Mutations at the interface of a minibinder and an Lrp/AsnC family regulator

The starting design was a 64-residue minibinder that laid a strand and a helix against its target, an Lrp/AsnC family transcriptional regulator from Sphingomonadales. All structures and outcomes described here were predicted by a model, and none was measured in an experiment.

Target sequence: MQLDRADRKLLRALVANGRATQQELGDAAGLSPSAAARRQKALEDAGILRGYRADVNLRKLGMGATVMVTITLDSQSEEAMGAFEAAVAESPSIIRCHLMSGRNDYLLVVRAASIEDYEIIHRQEIARLPRVARIETAFALREVINRTVPPRLLE

Starting binder sequence: MKYSVRLEEFINGKLHRAQNFSDSEITVEEATSGAFKAMREAPAEYGESAFSLTVADLEDDAAQ

Predicted starting complex, target first:
Amino acid sequence: MQLDRADRKLLRALVANGRATQQELGDAAGLSPSAAARRQKALEDAGILRGYRADVNLRKLGMGATVMVTITLDSQSEEAMGAFEAAVAESPSIIRCHLMSGRNDYLLVVRAASIEDYEIIHRQEIARLPRVARIETAFALREVINRTVPPRLLE
Amino acid sequence: MKYSVRLEEFINGKLHRAQNFSDSEITVEEATSGAFKAMREAPAEYGESAFSLTVADLEDDAAQ
Repeated sequence: MQLDRADRKLLRALVANGRATQQELGDAAGLSPSAAARRQKALEDAGILRGYRADVNLRKLGMGATVMVTITLDSQSEEAMGAFEAAVAESPSIIRCHLMSGRNDYLLVVRAASIEDYEIIHRQEIARLPRVARIETAFALREVINRTVPPRLLE
Repeated sequence: MKYSVRLEEFINGKLHRAQNFSDSEITVEEATSGAFKAMREAPAEYGESAFSLTVADLEDDAAQ
């Protein structure tokens, strides 16, 4: 499925506001409300729109610290990576995990209330991850942007 | 068990202080507790501090 100009405008409106009405989507894409709804459904059916999620303000809920954790395992075998990834999936404070190219094996993103809170998370969750040889931790000072879709895709 | 624990504090992008805690502890909690204490106690007179904490297992596990 290729995106035409109307689809890109519709997606841009949805990325900005997942609760946009058919009227608002139609206005944004230059379509009637019913035509916008059909295109939205088509994007869902094609798997382009995979779902809708609440965008929660974690800072207002006291979870203002973002912690970047890079991990090096003692082995890059499938067994070691599988054990590590399974444990990561069960960690309630980790919100993102990527297998990385380069020197470090994984990048984790952790949300915590504070450095003091992260000390608890480190002890209970991060330090207990299997097969870990090295943990490098950096605390994000400021979240400059937090996008899920690059704007250039929808231009 | 033996860990290398290193805490680096940066101010305005420059390394201001580096502390090592690697000689004292059996558990990772014991090895890292000093580093977390140092972060809590960092003086505010330098403005906002940026920390990097590295924890590495120093034991040669080749005999494992």

The binder's third strand paired with a target strand, Leu53, Val55 and Asp57 forming backbone hydrogen bonds with target Thr137, Ile135 and Ala133, respectively. From the binder's first helix, Phe36, Met39 and Arg40 met a helical surface spanning target Ile115 to His122, while Val28 and Glu29 reached target Ala127 and Arg123. Each variant was made from, and compared with, the best design up to that point, called the parent sequence.

Ser52→Arg, in the binder's third strand, made predicted binding much stronger. Serine had only grazed target Thr137, whereas arginine lay against target Glu136, and binder Asp61 gained contact with target Arg134. A long, positive side chain probably suited the acidic neighbour, although no salt bridge was seen. The mutation was carried forward.

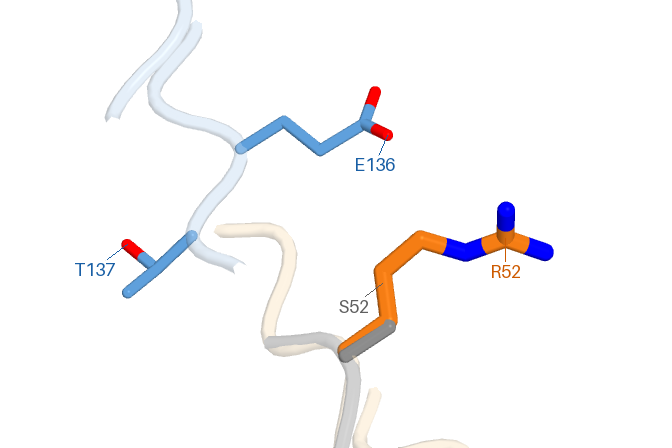
Ser52→Arg beside target Glu136 and Thr137, with the old side chain in gray, the new one in orange and target residues in blue. Dashes in these pictures mark polar contacts in a single prediction; the description keeps to bonds found in a majority of the models.

Glu48→Asp, in a binder loop, left the ranking about the same. The shorter acid gave up faint contacts with target Leu141 and Arg142, and binder Ser33 lost a hydrogen bond to target Glu119. These interactions apparently mattered little, and the parent sequence was retained.

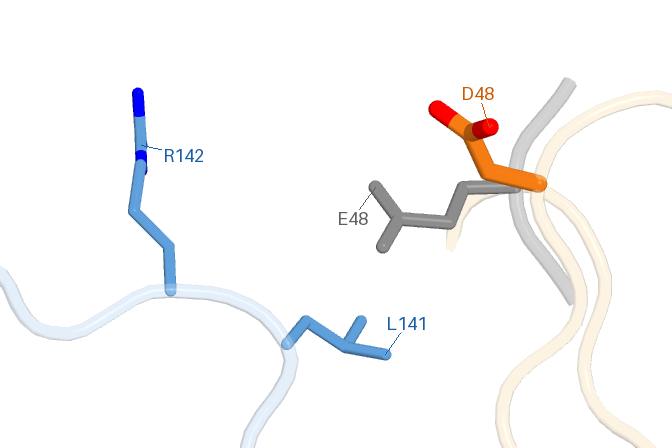
Glu48→Asp with target Leu141 and Arg142.

The Ala56→Leu variant ranked worse. Alanine in the third strand had fitted against target Arg134, but leucine only skimmed that residue and Ala133. Binder Ser33, Asp60 and Asp61 lost contacts, while Val28 and Glu29 gained them at target Ala127 and Arg123, including a salt bridge. The added bulk may have shifted how the binder sat, and alanine was kept.

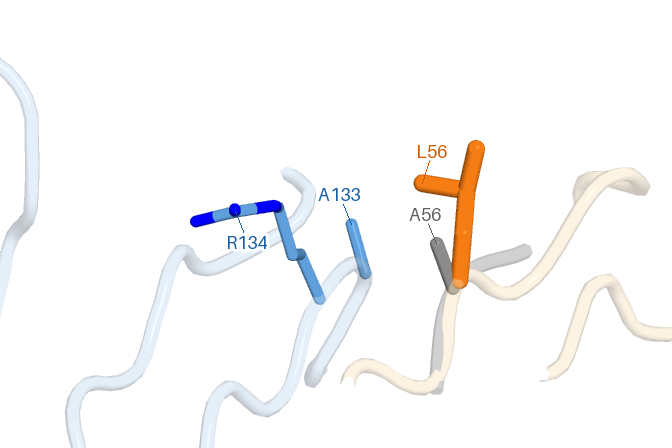
Ala56→Leu with target Ala133 and Arg134.

With Glu48→Ile, the design was far less likely to bind, by the model, and it could not be placed reliably on the target. Glutamate's marginal contacts did not explain so large an effect. Since aspartate had been tolerated, this binder loop may have needed a polar or acidic residue, or been unable to accommodate a β-branched one.

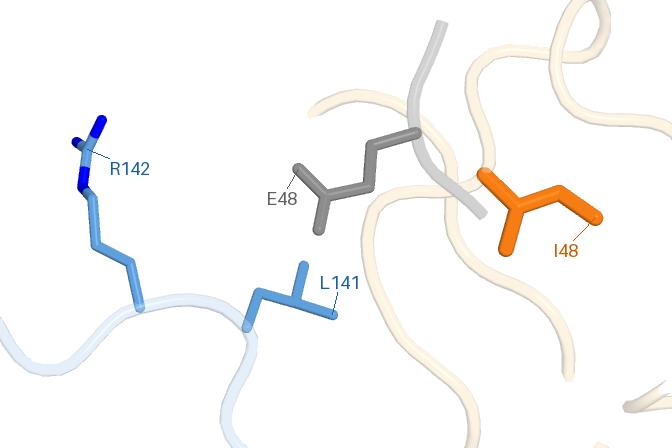
Glu48→Ile with target Leu141 and Arg142.

Asp60→Lys, in the binder's second helix, strengthened predicted binding. Both side chains rested against target Asp74 and Ala133, but aspartate had placed its negative charge close to that of Asp74, a repulsion that lysine presumably relieved. Binder Gln64 also gained hydrogen bonds to the backbone of target Leu73 and Asp74. Lys60 joined Arg52 in the parent sequence.

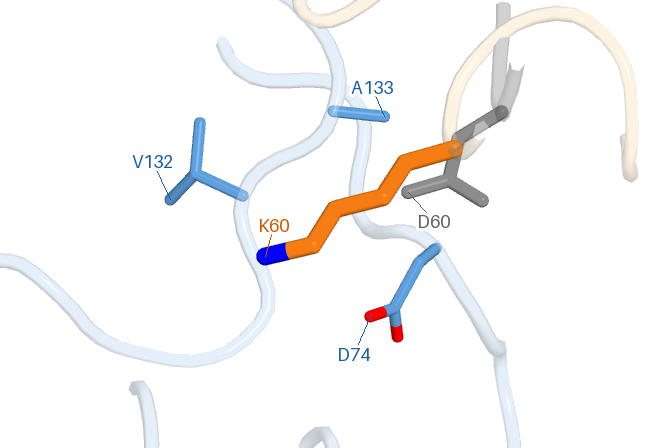
Asp60→Lys with target Asp74, Val132 and Ala133.

Arg40→Pro, in the binder's first helix, weakened predicted binding. Arginine had leaned on target Glu116 and formed a salt bridge with Glu119, while proline managed only a glancing contact with target Ile115. Besides removing the charge pair, proline may have distorted the helix, since it cannot donate a backbone hydrogen bond.

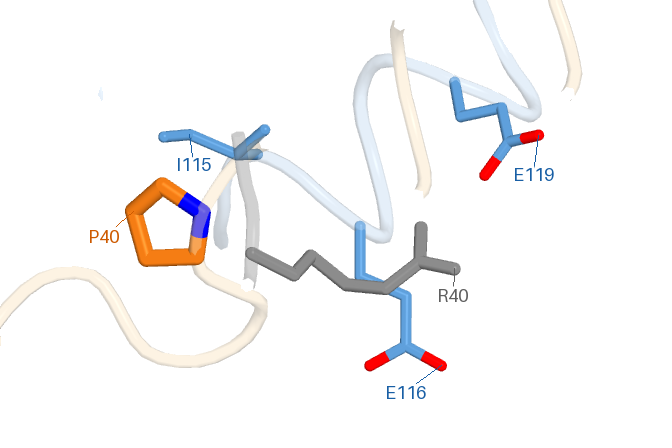
Arg40→Pro with target Ile115, Glu116 and Glu119.

Phe51→Ile gave a variant that ranked worse. In this comparison both third-strand side chains made only light contact with target Thr137, Ala138 and Phe139, so the local contacts did not explain the result. Elsewhere, binder Asp61 left target Arg134, and binder Val28 and Glu29 engaged target Ala127 and Arg123.

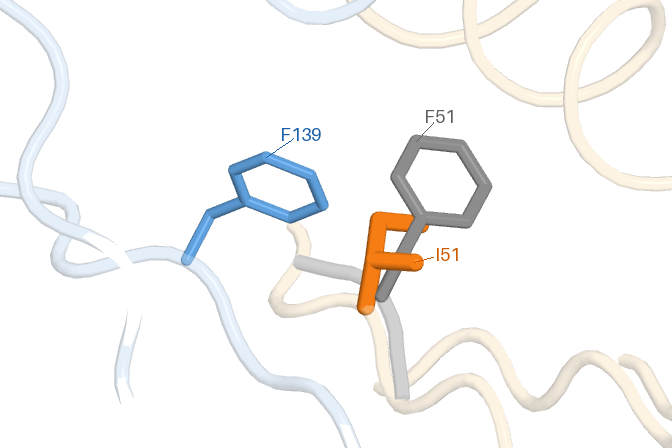
Phe51→Ile with target Phe139.

Gln64→Asn, at the binder's C terminus, made no appreciable difference to predicted binding. Asparagine kept the hydrogen bond to the backbone of target Leu73 and the contact with Asp74. It lost the contact with target Thr72 and the bond to the Asp74 backbone, but formed a hydrogen bond with target Gln76. The exchange appeared to be even, and glutamine stayed.

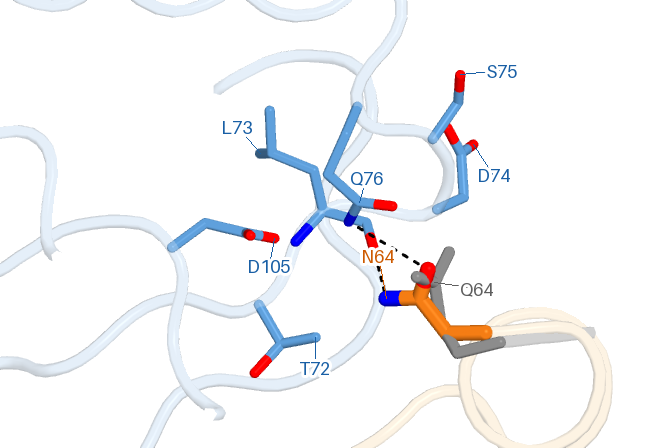
Gln64→Asn with target Thr72, Leu73, Asp74, Ser75, Gln76 and Asp105.

The reversion Arg52→Ser ranked worse than the parent sequence. Contact with target Glu136 gave way to a slight brush with Thr137. Binder Asp61 lost target Arg134, and Gln64 lost its bond to the backbone of target Asp74, although the contacts of binder Val28 and Glu29 returned. Arginine thus still contributed with Lys60 present, and it was retained.

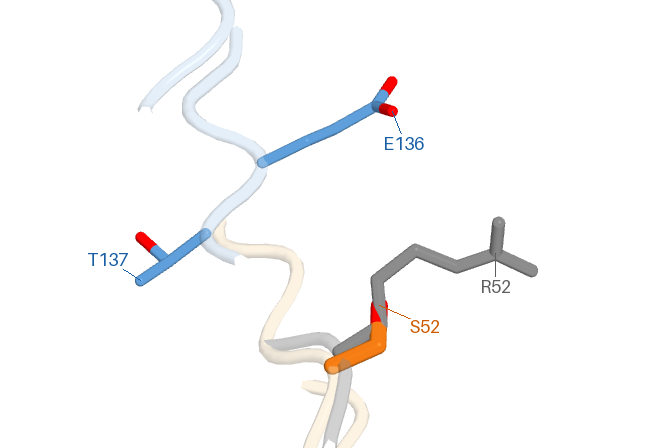
Arg52→Ser with target Glu136 and Thr137.

After Phe36→Lys, in the binder's first helix, predicted binding was much weaker. The phenyl ring had nestled among target Ile115, Tyr118, Glu119 and His122, and with lysine the model found no dependable arrangement of the complex. Despite the nearby glutamate, this site seemed to call for a broad nonpolar surface, which a flexible, charged chain could not supply.

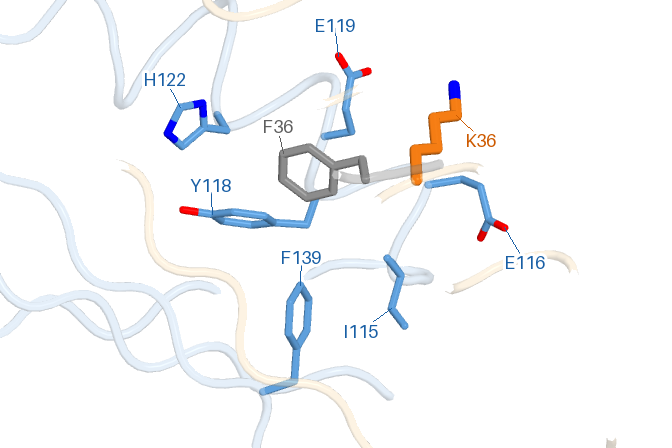
Phe36→Lys with target Ile115, Glu116, Tyr118, Glu119, His122 and Phe139.

The Val55→Ile variant ranked about level with the parent sequence. The backbone hydrogen bond from the third strand to target Ile135 persisted. Both residues are hydrophobic, β-branched and well suited to strands, which probably made them interchangeable here. Valine was kept.

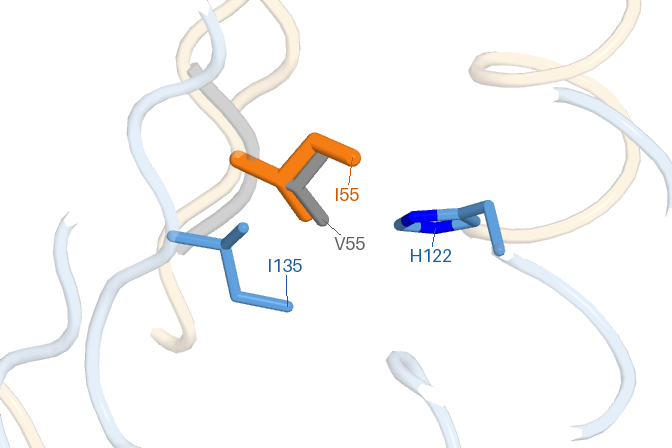
Val55→Ile with target His122 and Ile135.

Phe36→Arg made the design far less likely to bind, by the model. Where phenylalanine had sat against the target helix, arginine left the binder's position uncertain. Its flat guanidinium group can stack on aromatic rings, but this result and that for lysine suggested that the site did not accept a positive charge in place of the ring.

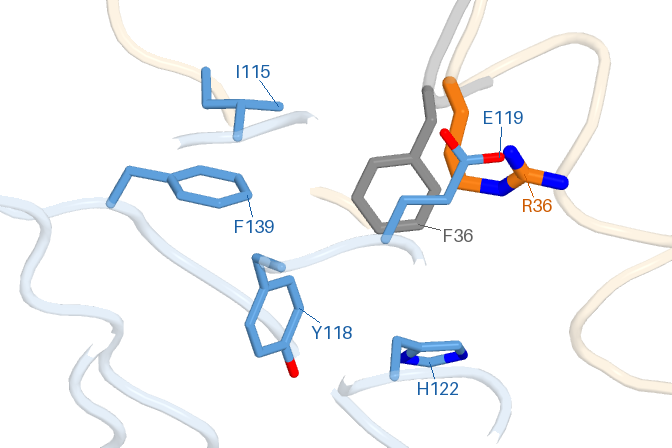
Phe36→Arg, overlaid on the parent's pose, with target Ile115, Tyr118, Glu119, His122 and Phe139.

Leu53→Arg, in the binder's third strand, ranked far worse. Leucine had paired through its backbone with target Thr137, whereas the variant gave no trustworthy complex. Arginine has the same backbone groups, so the likely cause was its long, charged side chain, which would be costly to bury beside the paired strands.

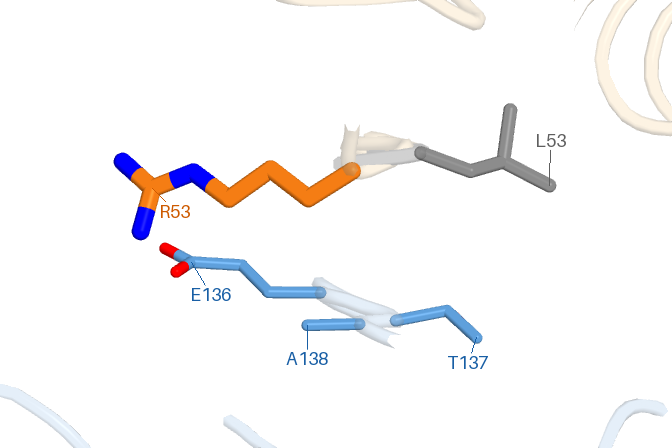
Leu53→Arg with target Glu136, Thr137 and Ala138.

At the same position, Leu53→Phe gave weaker predicted binding. The backbone bond survived, and the ring added contacts with target Tyr118, His122, Thr137 and Phe139. Binder Val28 and Glu29 also reached the target, but Ala56 and Asp61 both lost target Arg134. The larger residue may have filled one region at the cost of displacing another, and leucine remained.

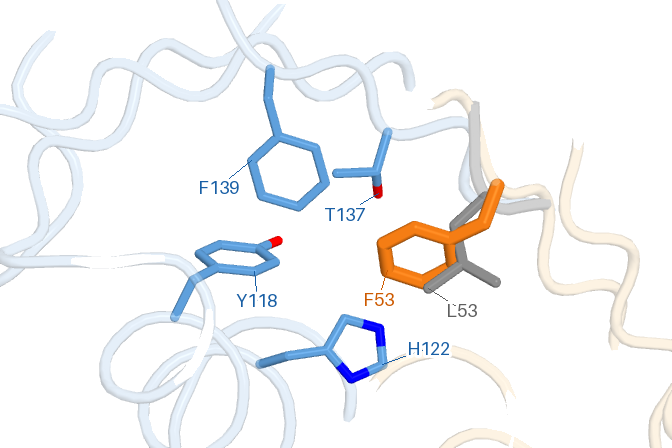
Leu53→Phe with target Tyr118, His122, Thr137 and Phe139.

Asp61→Leu, in the binder's second helix, made the design more likely to bind, by the model. Aspartate had touched target Arg134, and leucine covered both Arg134 and Ala133. Binder Asp57 also settled against target Ala133, and Lys60 gained a hydrogen bond to the backbone of target Val132, while Gln64 lost its bond to the target Asp74 backbone. Arginine has a nonpolar stem, and covering this patch may have been worth more than offering an opposite charge. Leu61 entered the parent sequence.

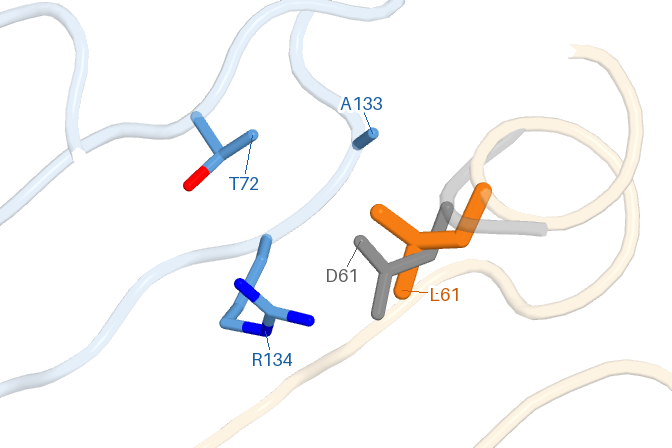
Asp61→Leu with target Thr72, Ala133 and Arg134.

The Ser49→Val variant ranked worse. At this position early in the third strand, either residue scarcely reached target Leu141, so the local contacts offered no explanation. Binder Val28 and Glu29 again met target Ala127 and Arg123, without a net benefit.

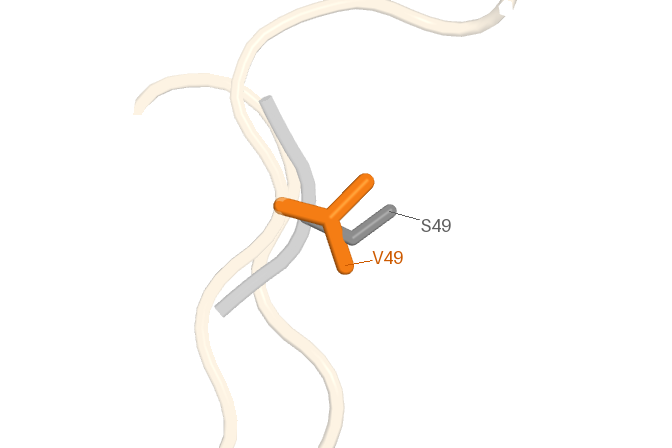
Ser49→Val, with no target residue near enough to be drawn.

With Val55→Lys, predicted binding became much weaker. Valine had been hydrogen-bonded to the backbone of target Ile135, but the lysine variant had no well-defined position on the target. Taken with the tolerance of isoleucine, this suggested that the middle of the binder's paired strand needed a hydrophobic, strand-favoring residue.

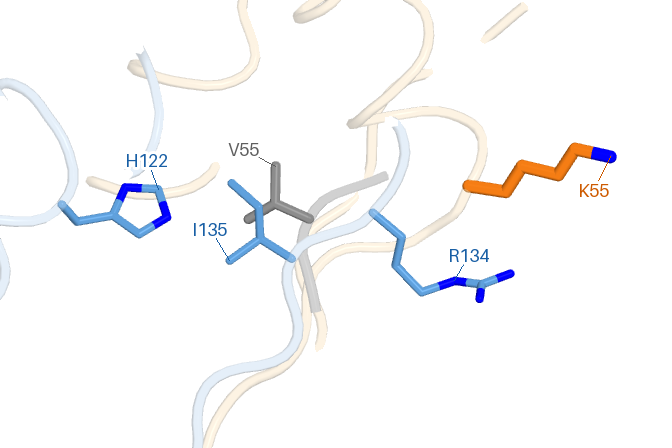
Val55→Lys, overlaid on the parent's pose, with target His122, Arg134 and Ile135.

Thr54→Tyr, also in the third strand, ranked worse. Threonine had lain against target Arg134, whereas tyrosine turned to target Glu136, and binder Arg52 lost its own contact there. The ring may have crowded out the arginine, and a new contact between binder Phe51 and target Ile115 did not compensate.

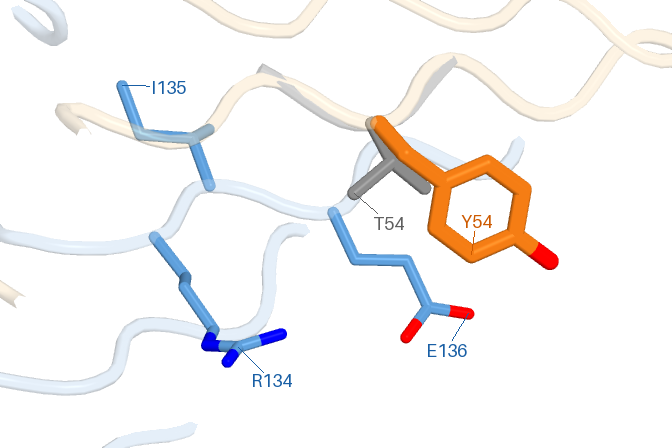
Thr54→Tyr with target Arg134, Ile135 and Glu136.

The best design overall carried Ser52→Arg + Asp60→Lys + Asp61→Leu. It ranked far better than the starting design, and its interface was predicted with confidence.

Final binder sequence: MKYSVRLEEFINGKLHRAQNFSDSEITVEEATSGAFKAMREAPAEYGESAFRLTVADLEKLAAQ

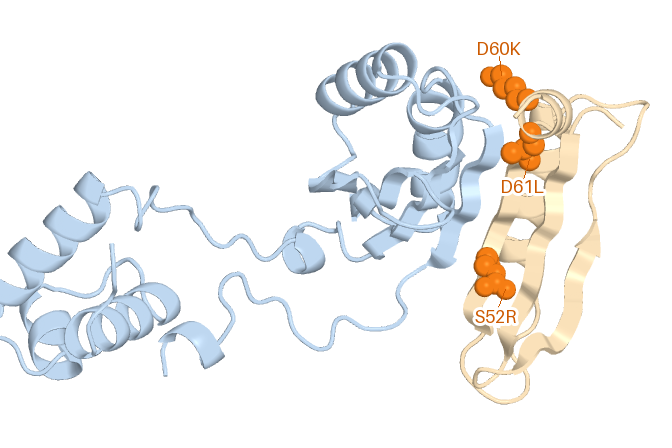
The final complex, with the target in pale blue, the binder in pale orange and the side chains that differ from the start as orange spheres.

The predictions favored a binder that paired its backbone with target Ala133, Ile135 and Thr137, using aliphatic side chains of moderate size: leucine at binder position 53 and valine or isoleucine at 55. Along that strand they preferred Phe51 near target Phe139, Arg52 against target Glu136, and the compact Thr54 and Ala56 against target Arg134. In the binder's first helix they favored aromatic Phe36 against target Tyr118, Glu119 and His122, and positive Arg40 paired with Glu119. In the second helix they favored Lys60 beside target Asp74 and nonpolar Leu61 over target Ala133 and Arg134.

The largest predicted penalties came from positive charges at binder positions 36, 53 and 55 and from isoleucine at loop position 48. The model also disfavored proline at 40, valine at 49, an acid at 60 and bulkier residues at 53, 54 and 56. Added contacts alone were a poor guide: those of binder Val28 and Glu29 reappeared in several variants that ranked worse, and were absent from the best design.